Student: A tyrosine sits on a loop of our target, a pyocin immunity protein, where a helical minibinder lies against it.

The target is: MSAQTINGWIRNLGKRYEDLITERLIPNQPLQELYDGRDRLHLEPAWGLSLSFWAETKRLEALFITLIKSTPSTLEYRGELPKPLASTMTKSDIRSHFGVPVESGAPVKMPQPGGMTGGWDAYPLDPSTYPNTKLVCKYTSTFQVKALVFTLIDKNHD

The starting binder is: GIEELFEEALKLHKEAKADQKGQDLIEKAMDLWSTPEKSQKREARKLAKSLIKEFKEIIKRQNQ

In silico complex, binder last:
């Protein structure tokens, strides 16, 4: 997947599924449920990528990028990323690139094999390029970036 | 709390001899919990409960 395609999805957070299909901005694939009666629907355009939609409105609300897998069958994204992001980064790299996060979460202990998380940092993106959008960087217990989540700041249902 | 829910899902997954897809979904629920997003935390809880129900049904069929 190209960095241009990734950037296109980030710029179009907030659009509805049908509009994204009509504009050819996402693959023409059906939305999937992870379980019955859930609040969100998902589309996985490539390995390690997930587009998350609010089920009632089908509004695209988040892009999940998995960089470090938790299990042998979990798929990692190895395509292009928007600069300055890379497939291998540390928390220190993130803070060097983006500065002091506007919000952070502390490490949390999860049952094995989840173990101890490394917490997360949140950064609002430049609103002239990415309106109403933040980046959440999630870390392993050794403070490697395991996931990148581009998500709407304001969601009318939270 | 949520830790007990994840522990139950992992235990039942093992008892049900469920596939790797089931394990991946448990890991996804843990990942969704580890976020600032309130709606993602709710999704994590709902997903974990759904998996517990699914694994219990598998175990029940195995005991018949």

How are its variants compared?

Tutor: Every structure and binding change here is a computed prediction, not a measurement. Each design is built on the best so far, the reference, and compared with it.

Student: Take E27D+L32F+S39T. Binder E27 rests on target T71, L32 on target F64, and S39 hydrogen-bonds to target R40 and D158. What happens?

Tutor: It ranks about level, so the start remains the reference. D27 keeps its contact, F32 shifts to target L34, and T39 holds target R40 while trading D158 for W54.

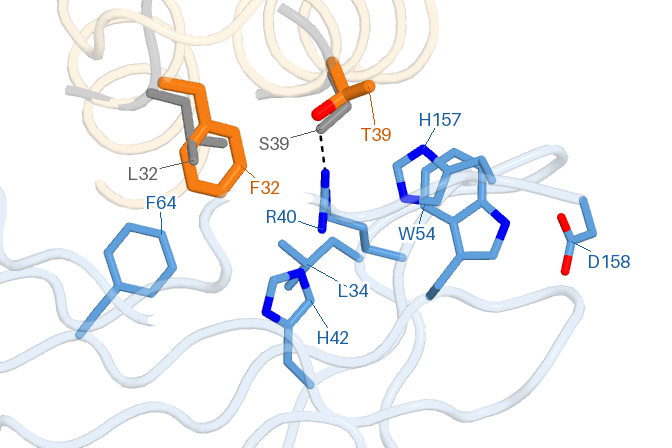
S39T and L32F near target L34, R40, W54 and F64, with old side chains gray, new ones orange and target residues blue. Only one of the repeated predictions is pictured each time, with dashes for its possible hydrogen bonds; only those that persist from model to model count as bonds in the text.

Student: And E27L alone, replacing that glutamate against target T71?

Tutor: It is predicted to bind far more tightly and becomes the reference. Leucine spans target T71 and P113. A threonine methyl group and a proline ring offer nonpolar surface, which probably suits leucine better than either acidic side chain.

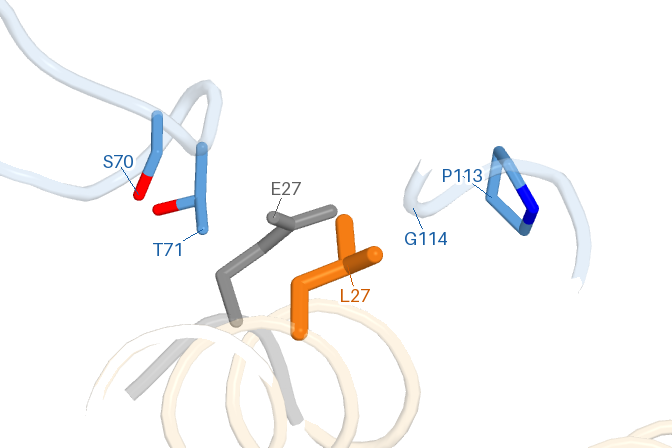
E27L beside target T71 and P113.

Student: What about P36M+K46I? Binder P36 lies on target W120 and V136, while K46 touches target Y35 and forms a salt bridge with D39.

Tutor: It scores far below the reference. M36 keeps only W120, I46 loses the bridge, and the binder's backbone hydrogen bonds to target K138 disappear. Rigid proline may hold the binder's loop in shape, though either substitution could be responsible.

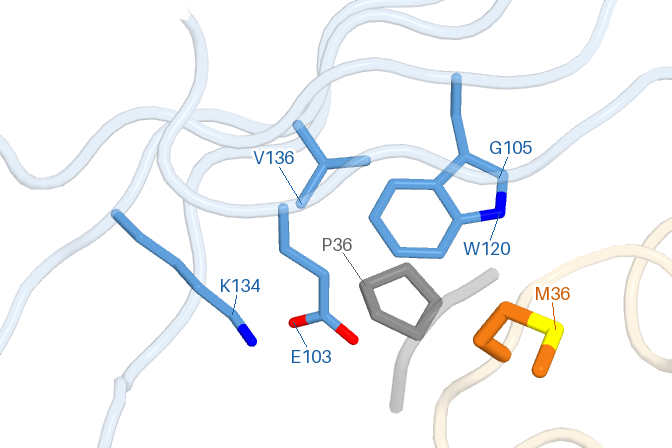
P36M near target W120 and V136.

Student: In L10S+D24N+Q40K, binder L10 starts against target P113, D24 hydrogen-bonds to target S73, and Q40 meets target F64. How does it fare?

Tutor: It ranks far worse. No reliable bound arrangement emerges, so there are no new contacts to interpret and no single substitution to blame.

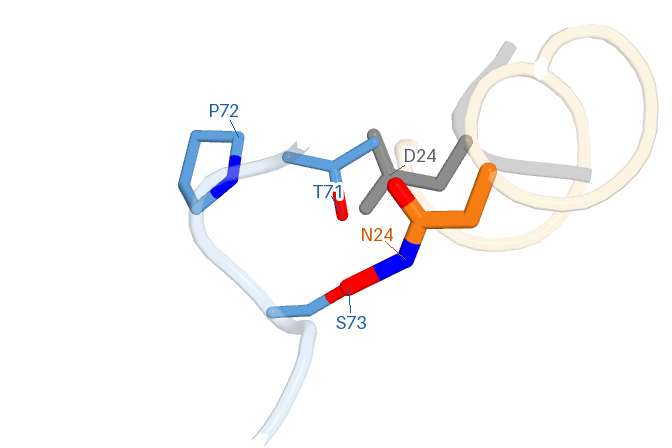
D24N with target T71, P72 and S73.

Student: How about L10W+P36D, changing the leucine on target P113 and the proline on target W120 and V136?

Tutor: The pair is expected to reduce affinity. W10 adds target Q112, but D36 loses V136 and sits near target E103. Charge repulsion may add to the cost of removing proline.

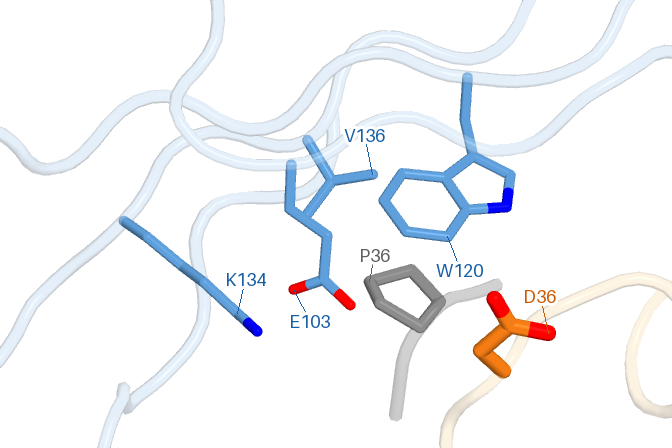
P36D among target E103, W120 and V136.

Student: Consider D24F+K28N+R42H. Binder D24 bonds to target S73, K28 grazes target T71, and R42 pairs with target D39 and D158.

Tutor: This is computed to be strongly unfavorable. F24 lies on target T71 and P72 without the S73 hydrogen bonds, N28 stays marginal, and H42 forms neither salt bridge. Losing those polar links plausibly explains the drop.

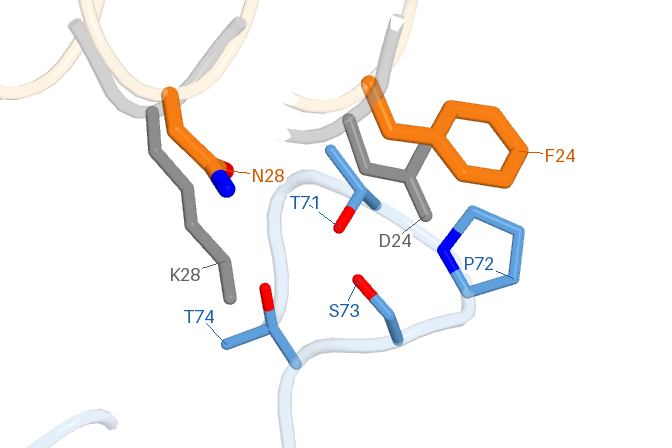
D24F and K28N along target T71, P72, S73 and T74.

Student: What does Q20H+S39L do? Binder Q20 hardly reaches target P72, and S39 bonds to target R40 and D158.

Tutor: It is predicted to bind far more weakly. H20 finds no steady partner, and L39 rests on target H157. Leucine's side chain cannot replace serine's hydrogen bonds, a likely cause, though not an isolated one.

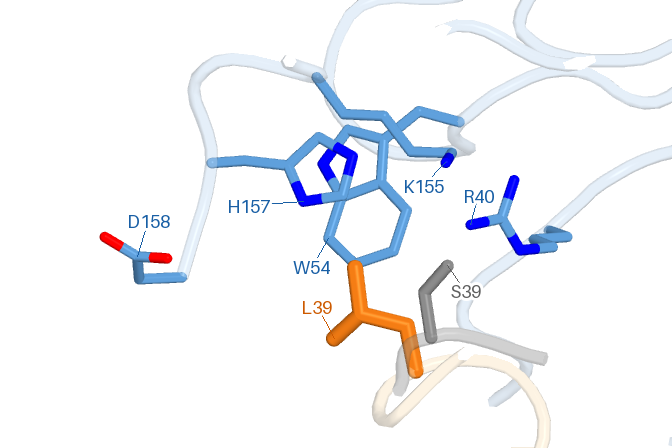
S39L near target R40, H157 and D158.

Student: And E37F+R42Q? Binder E37 has salt bridges to target K134 and K155, and R42 to target D39 and D158.

Tutor: That design ranks much worse. F37 lies against target K134, V136 and T151, while Q42 only brushes D158. The added packing apparently cannot offset losing charge pairs at both positions.

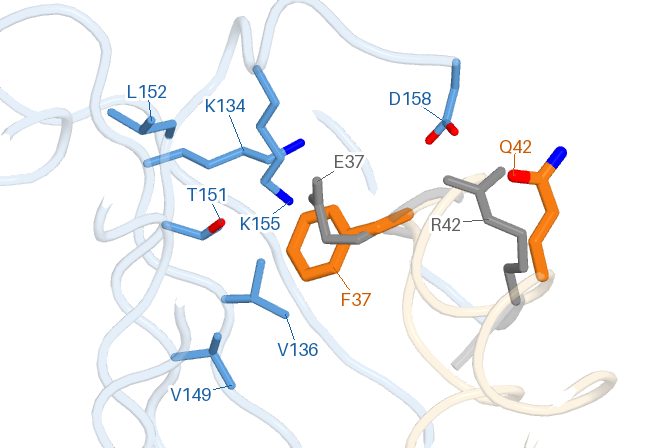
E37F and R42Q with target K134, V136, K155 and D158.

Student: Next is E3M+E37D+L47M. Binder E3 touches target P111, E37 pairs with those lysines, and L47 rests on the loop tyrosine, target Y35.

Tutor: It scores above the reference and replaces it. M3 meets target M110, M47 stays on Y35, and D37 keeps the K155 bridge but approaches the like charge of target D158. The nonpolar contact between methionines may help, but the credit cannot be divided.

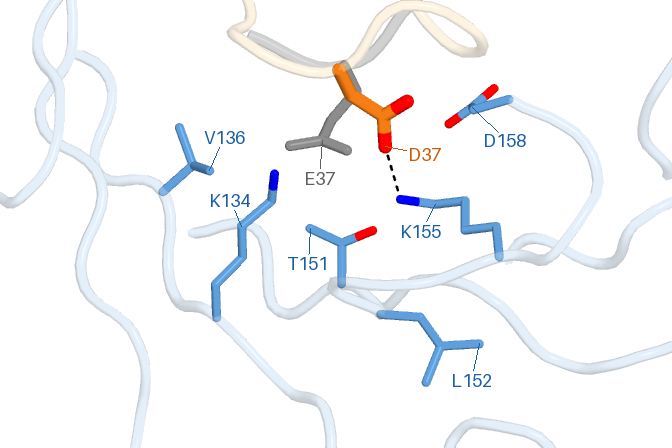
E37D near target K134, K155 and D158.

Student: Then D24E+D37S+M47L? Binder D24 bonds to target S73, D37 pairs with target K155, and M47 covers target Y35.

Tutor: Predicted binding is essentially unchanged, and the reference stays. E24 preserves the hydrogen bonds, L47 still covers Y35, and S37 makes little contact. A charge at position 37 therefore seems dispensable here.

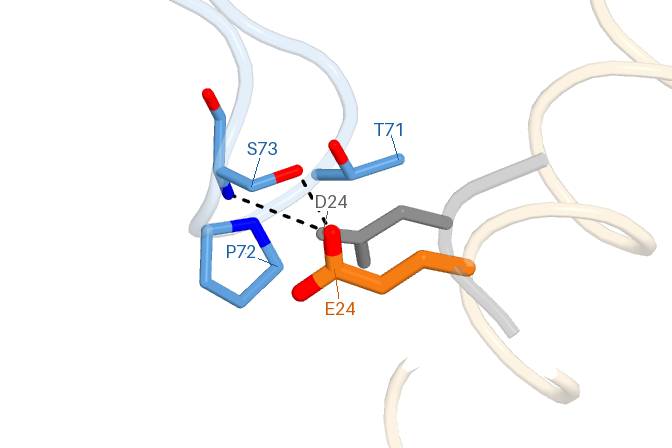
D24E beside target T71, P72 and S73.

Student: What of E7W+L32Y, where binder E7 contacts target P111 and L32 contacts target F64?

Tutor: It scores alongside the reference and is not kept. W7 scarcely reaches P111, whereas Y32 retains F64, adds target L34 and hydrogen-bonds to target H42. Extra contacts need not improve a design.

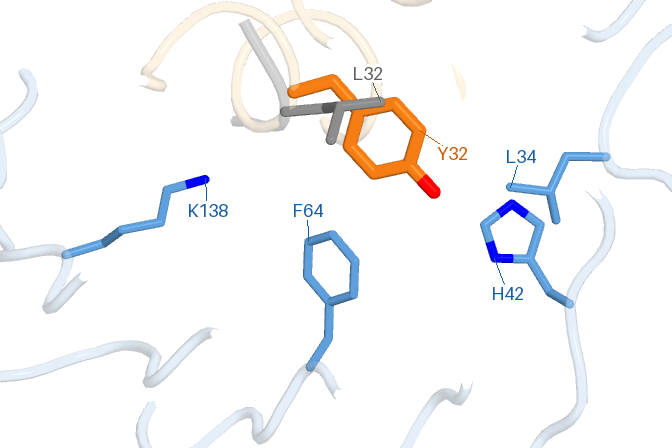
L32Y among target L34, H42 and F64.

Student: Does S39Q alone matter, given the serine's hydrogen bonds to target R40 and D158?

Tutor: It is computed to be neutral, so serine stays. Glutamine lies against target K155 and H157 and bonds to the H157 backbone, perhaps exchanging one polar attachment for a comparable one.

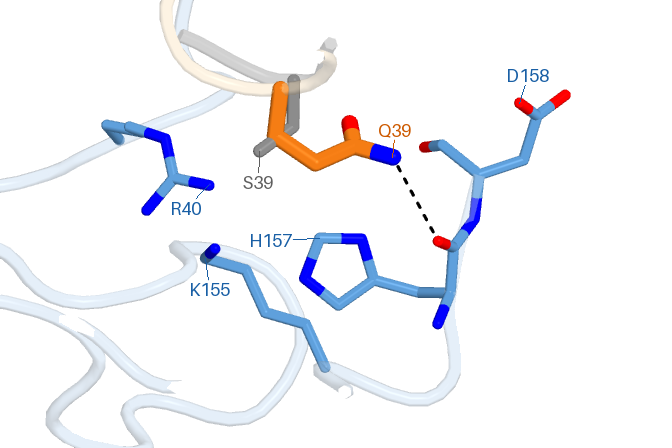
S39Q with target R40, K155, H157 and D158.

Student: How does F6W+D37L compare? Binder F6 sits on target M110 and P111, and D37 pairs with target K155.

Tutor: It is expected to reduce affinity sharply. W6 loses M110, and L37 swaps the salt bridge for contact with target K134 and T151. Together with E37F, this suggests position 37 prefers polar residues, although neither hydrophobic substitution appears alone.

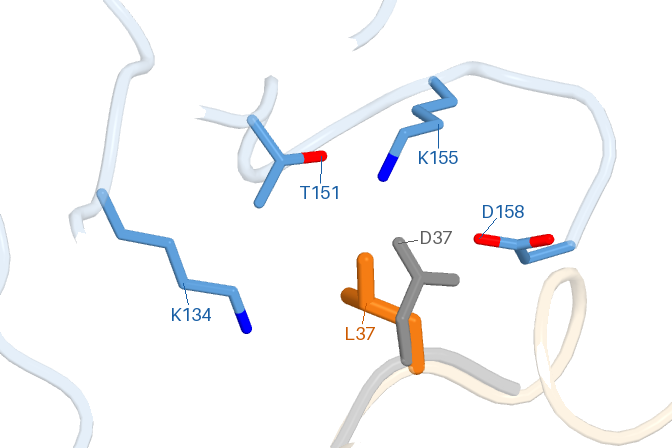
D37L near target K134, T151 and K155.

Student: And Q20Y+M30D? Binder Q20 skims target P72, while M30 lies across target M110 and P111.

Tutor: This scores far below the reference. Y20 settles on P72, but D30 loses P111. Placing a carboxylate against a nonpolar patch probably costs it hydration without supplying a partner charge.

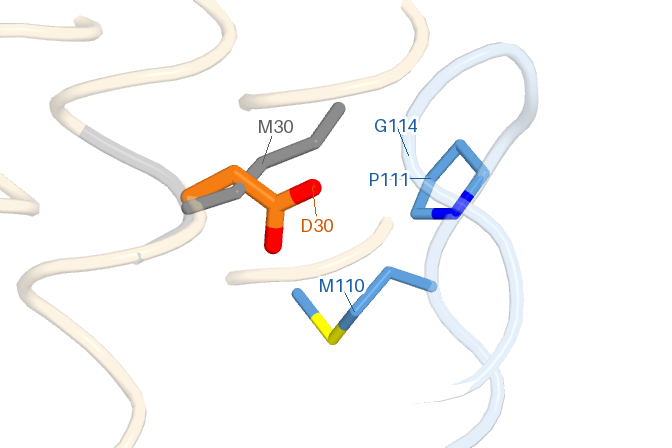
M30D against target M110 and P111.

Student: Take L10F+K46R. Binder L10 touches target P111 and P113, and K46 touches target Y35 and pairs with D39.

Tutor: It ranks about the same, leaving the reference in place. F10 keeps both prolines and adds target Q112, while R46 keeps the salt bridge but leaves Y35. Both largely preserve the original chemistry, which may explain the tie.

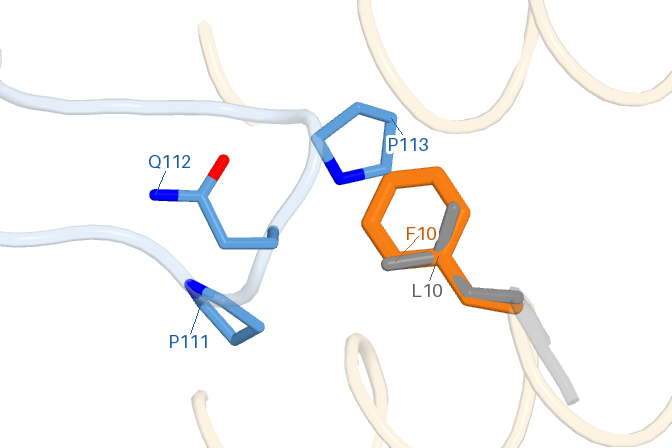
L10F along target P111, Q112 and P113.

Student: What about S34D+Q40F? Binder S34 bonds through its backbone to target K138, and Q40 now only brushes target R40, A62, F64, V149 and T151.

Tutor: It is expected to enhance affinity, and both substitutions carry forward. F40 nestles against target R40, A62, F64, T151 and K155. D34 keeps the backbone bond and adds a hydrogen bond to target T117. The ring may fill space that glutamine leaves loose, but either substitution could supply the gain.

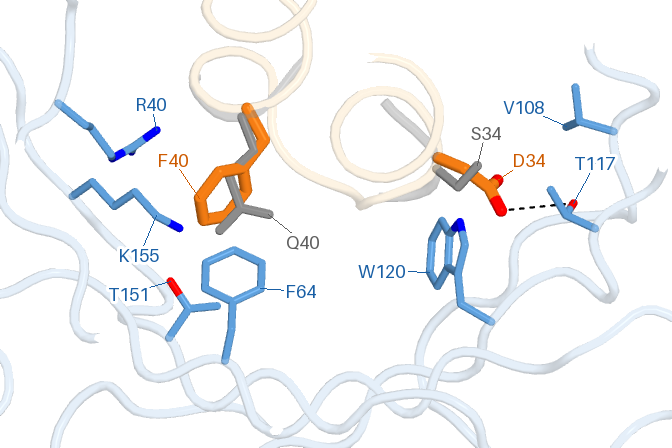
S34D and Q40F with target R40, F64, T117, T151 and K155.

Student: Consider M30R+S39D+S50K. Binder M30 covers target M110 and P111, S39 meets target R40 and W54, and S50 meets target Y35 and the D36 backbone.

Tutor: It is predicted to bind more weakly. R30 adds hydrogen bonds to the target backbone at P111 and P113, and K50 keeps serine's partners. Binder D39 pairs with target R40 and K155 but lies near target E61. That repulsion, or a charge at position 30 again, may outweigh the new bonds.

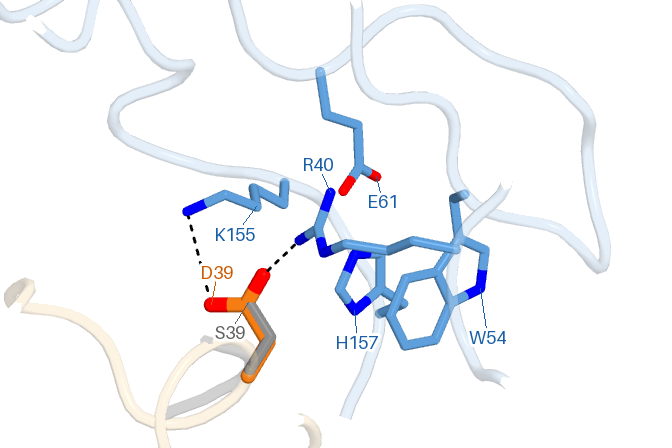
S39D among target R40, E61 and K155.

Student: And Q23I, where the binder's glutamine just grazes target P113?

Tutor: It scores level with the reference and is not adopted. Isoleucine also hardly reaches P113, so this position probably contributes little.

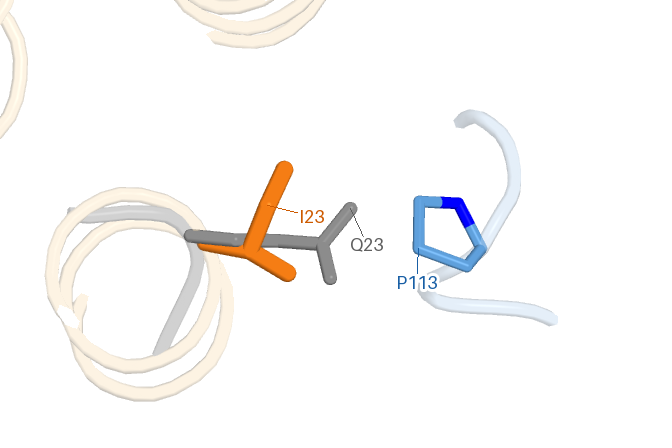
Q23I near target P113.

Student: What does L27F+E43D+K53L give? Binder L27 spans target T71 and P113, E43 engages target Y35, R40 and H42, and K53 skims target D36.

Tutor: No real change in affinity is predicted, so the reference holds. F27 adds target S70 and G114, D43 bonds to Y35 but loses R40 and H42, and L53 has no steady contact. Gains and losses may cancel.

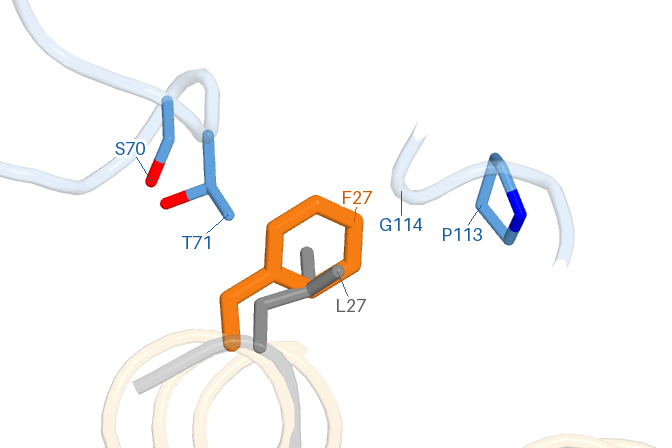
L27F beside target S70, T71, P113 and G114.

Student: Which design is best overall?

Tutor: The one carrying E3M+E27L+S34D+E37D+Q40F+L47M ranks far better than the start, with a confidently predicted interface. Its sequence is: GIMELFEEALKLHKEAKADQKGQDLILKAMDLWDTPDKSFKREARKMAKSLIKEFKEIIKRQNQ

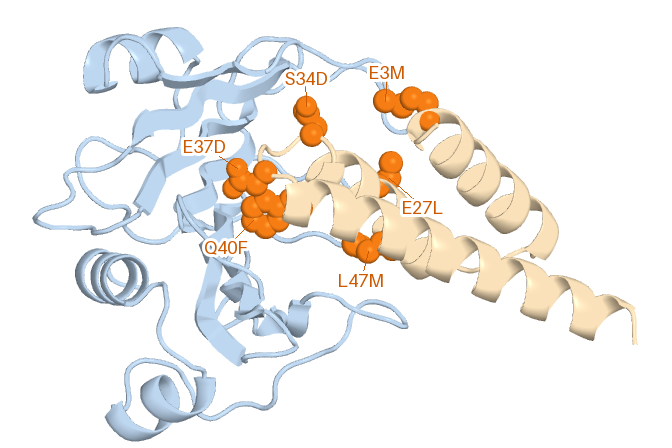
The final complex, with the target pale blue, the binder pale orange and side chains that differ from the start as orange spheres.

Student: So what does this target want from a binder?

Tutor: The predictions favor nonpolar side chains at binder positions 3, 6, 10, 27 and 30, covering the target loop of M110, P111 and P113. Leucine at 27 has the clearest support because its effect is isolated. They also favor proline at 36 on target W120 and V136, leucine or methionine at 47 on target Y35, and phenylalanine at 40 by target F64 together with aspartate at 34.

Around this packing, the favored designs keep polar partners: an acid at 24 for target S73, binder D31 for target K138 and K146, a neutral hydrogen-bonding residue at 39, and positive charges at 42 and 46 for target D39. They argue against charge at 30, replacing the proline at 36, and hydrophobic residues at 24, 37, 39 or 46, though each of those warnings rests on designs with several substitutions.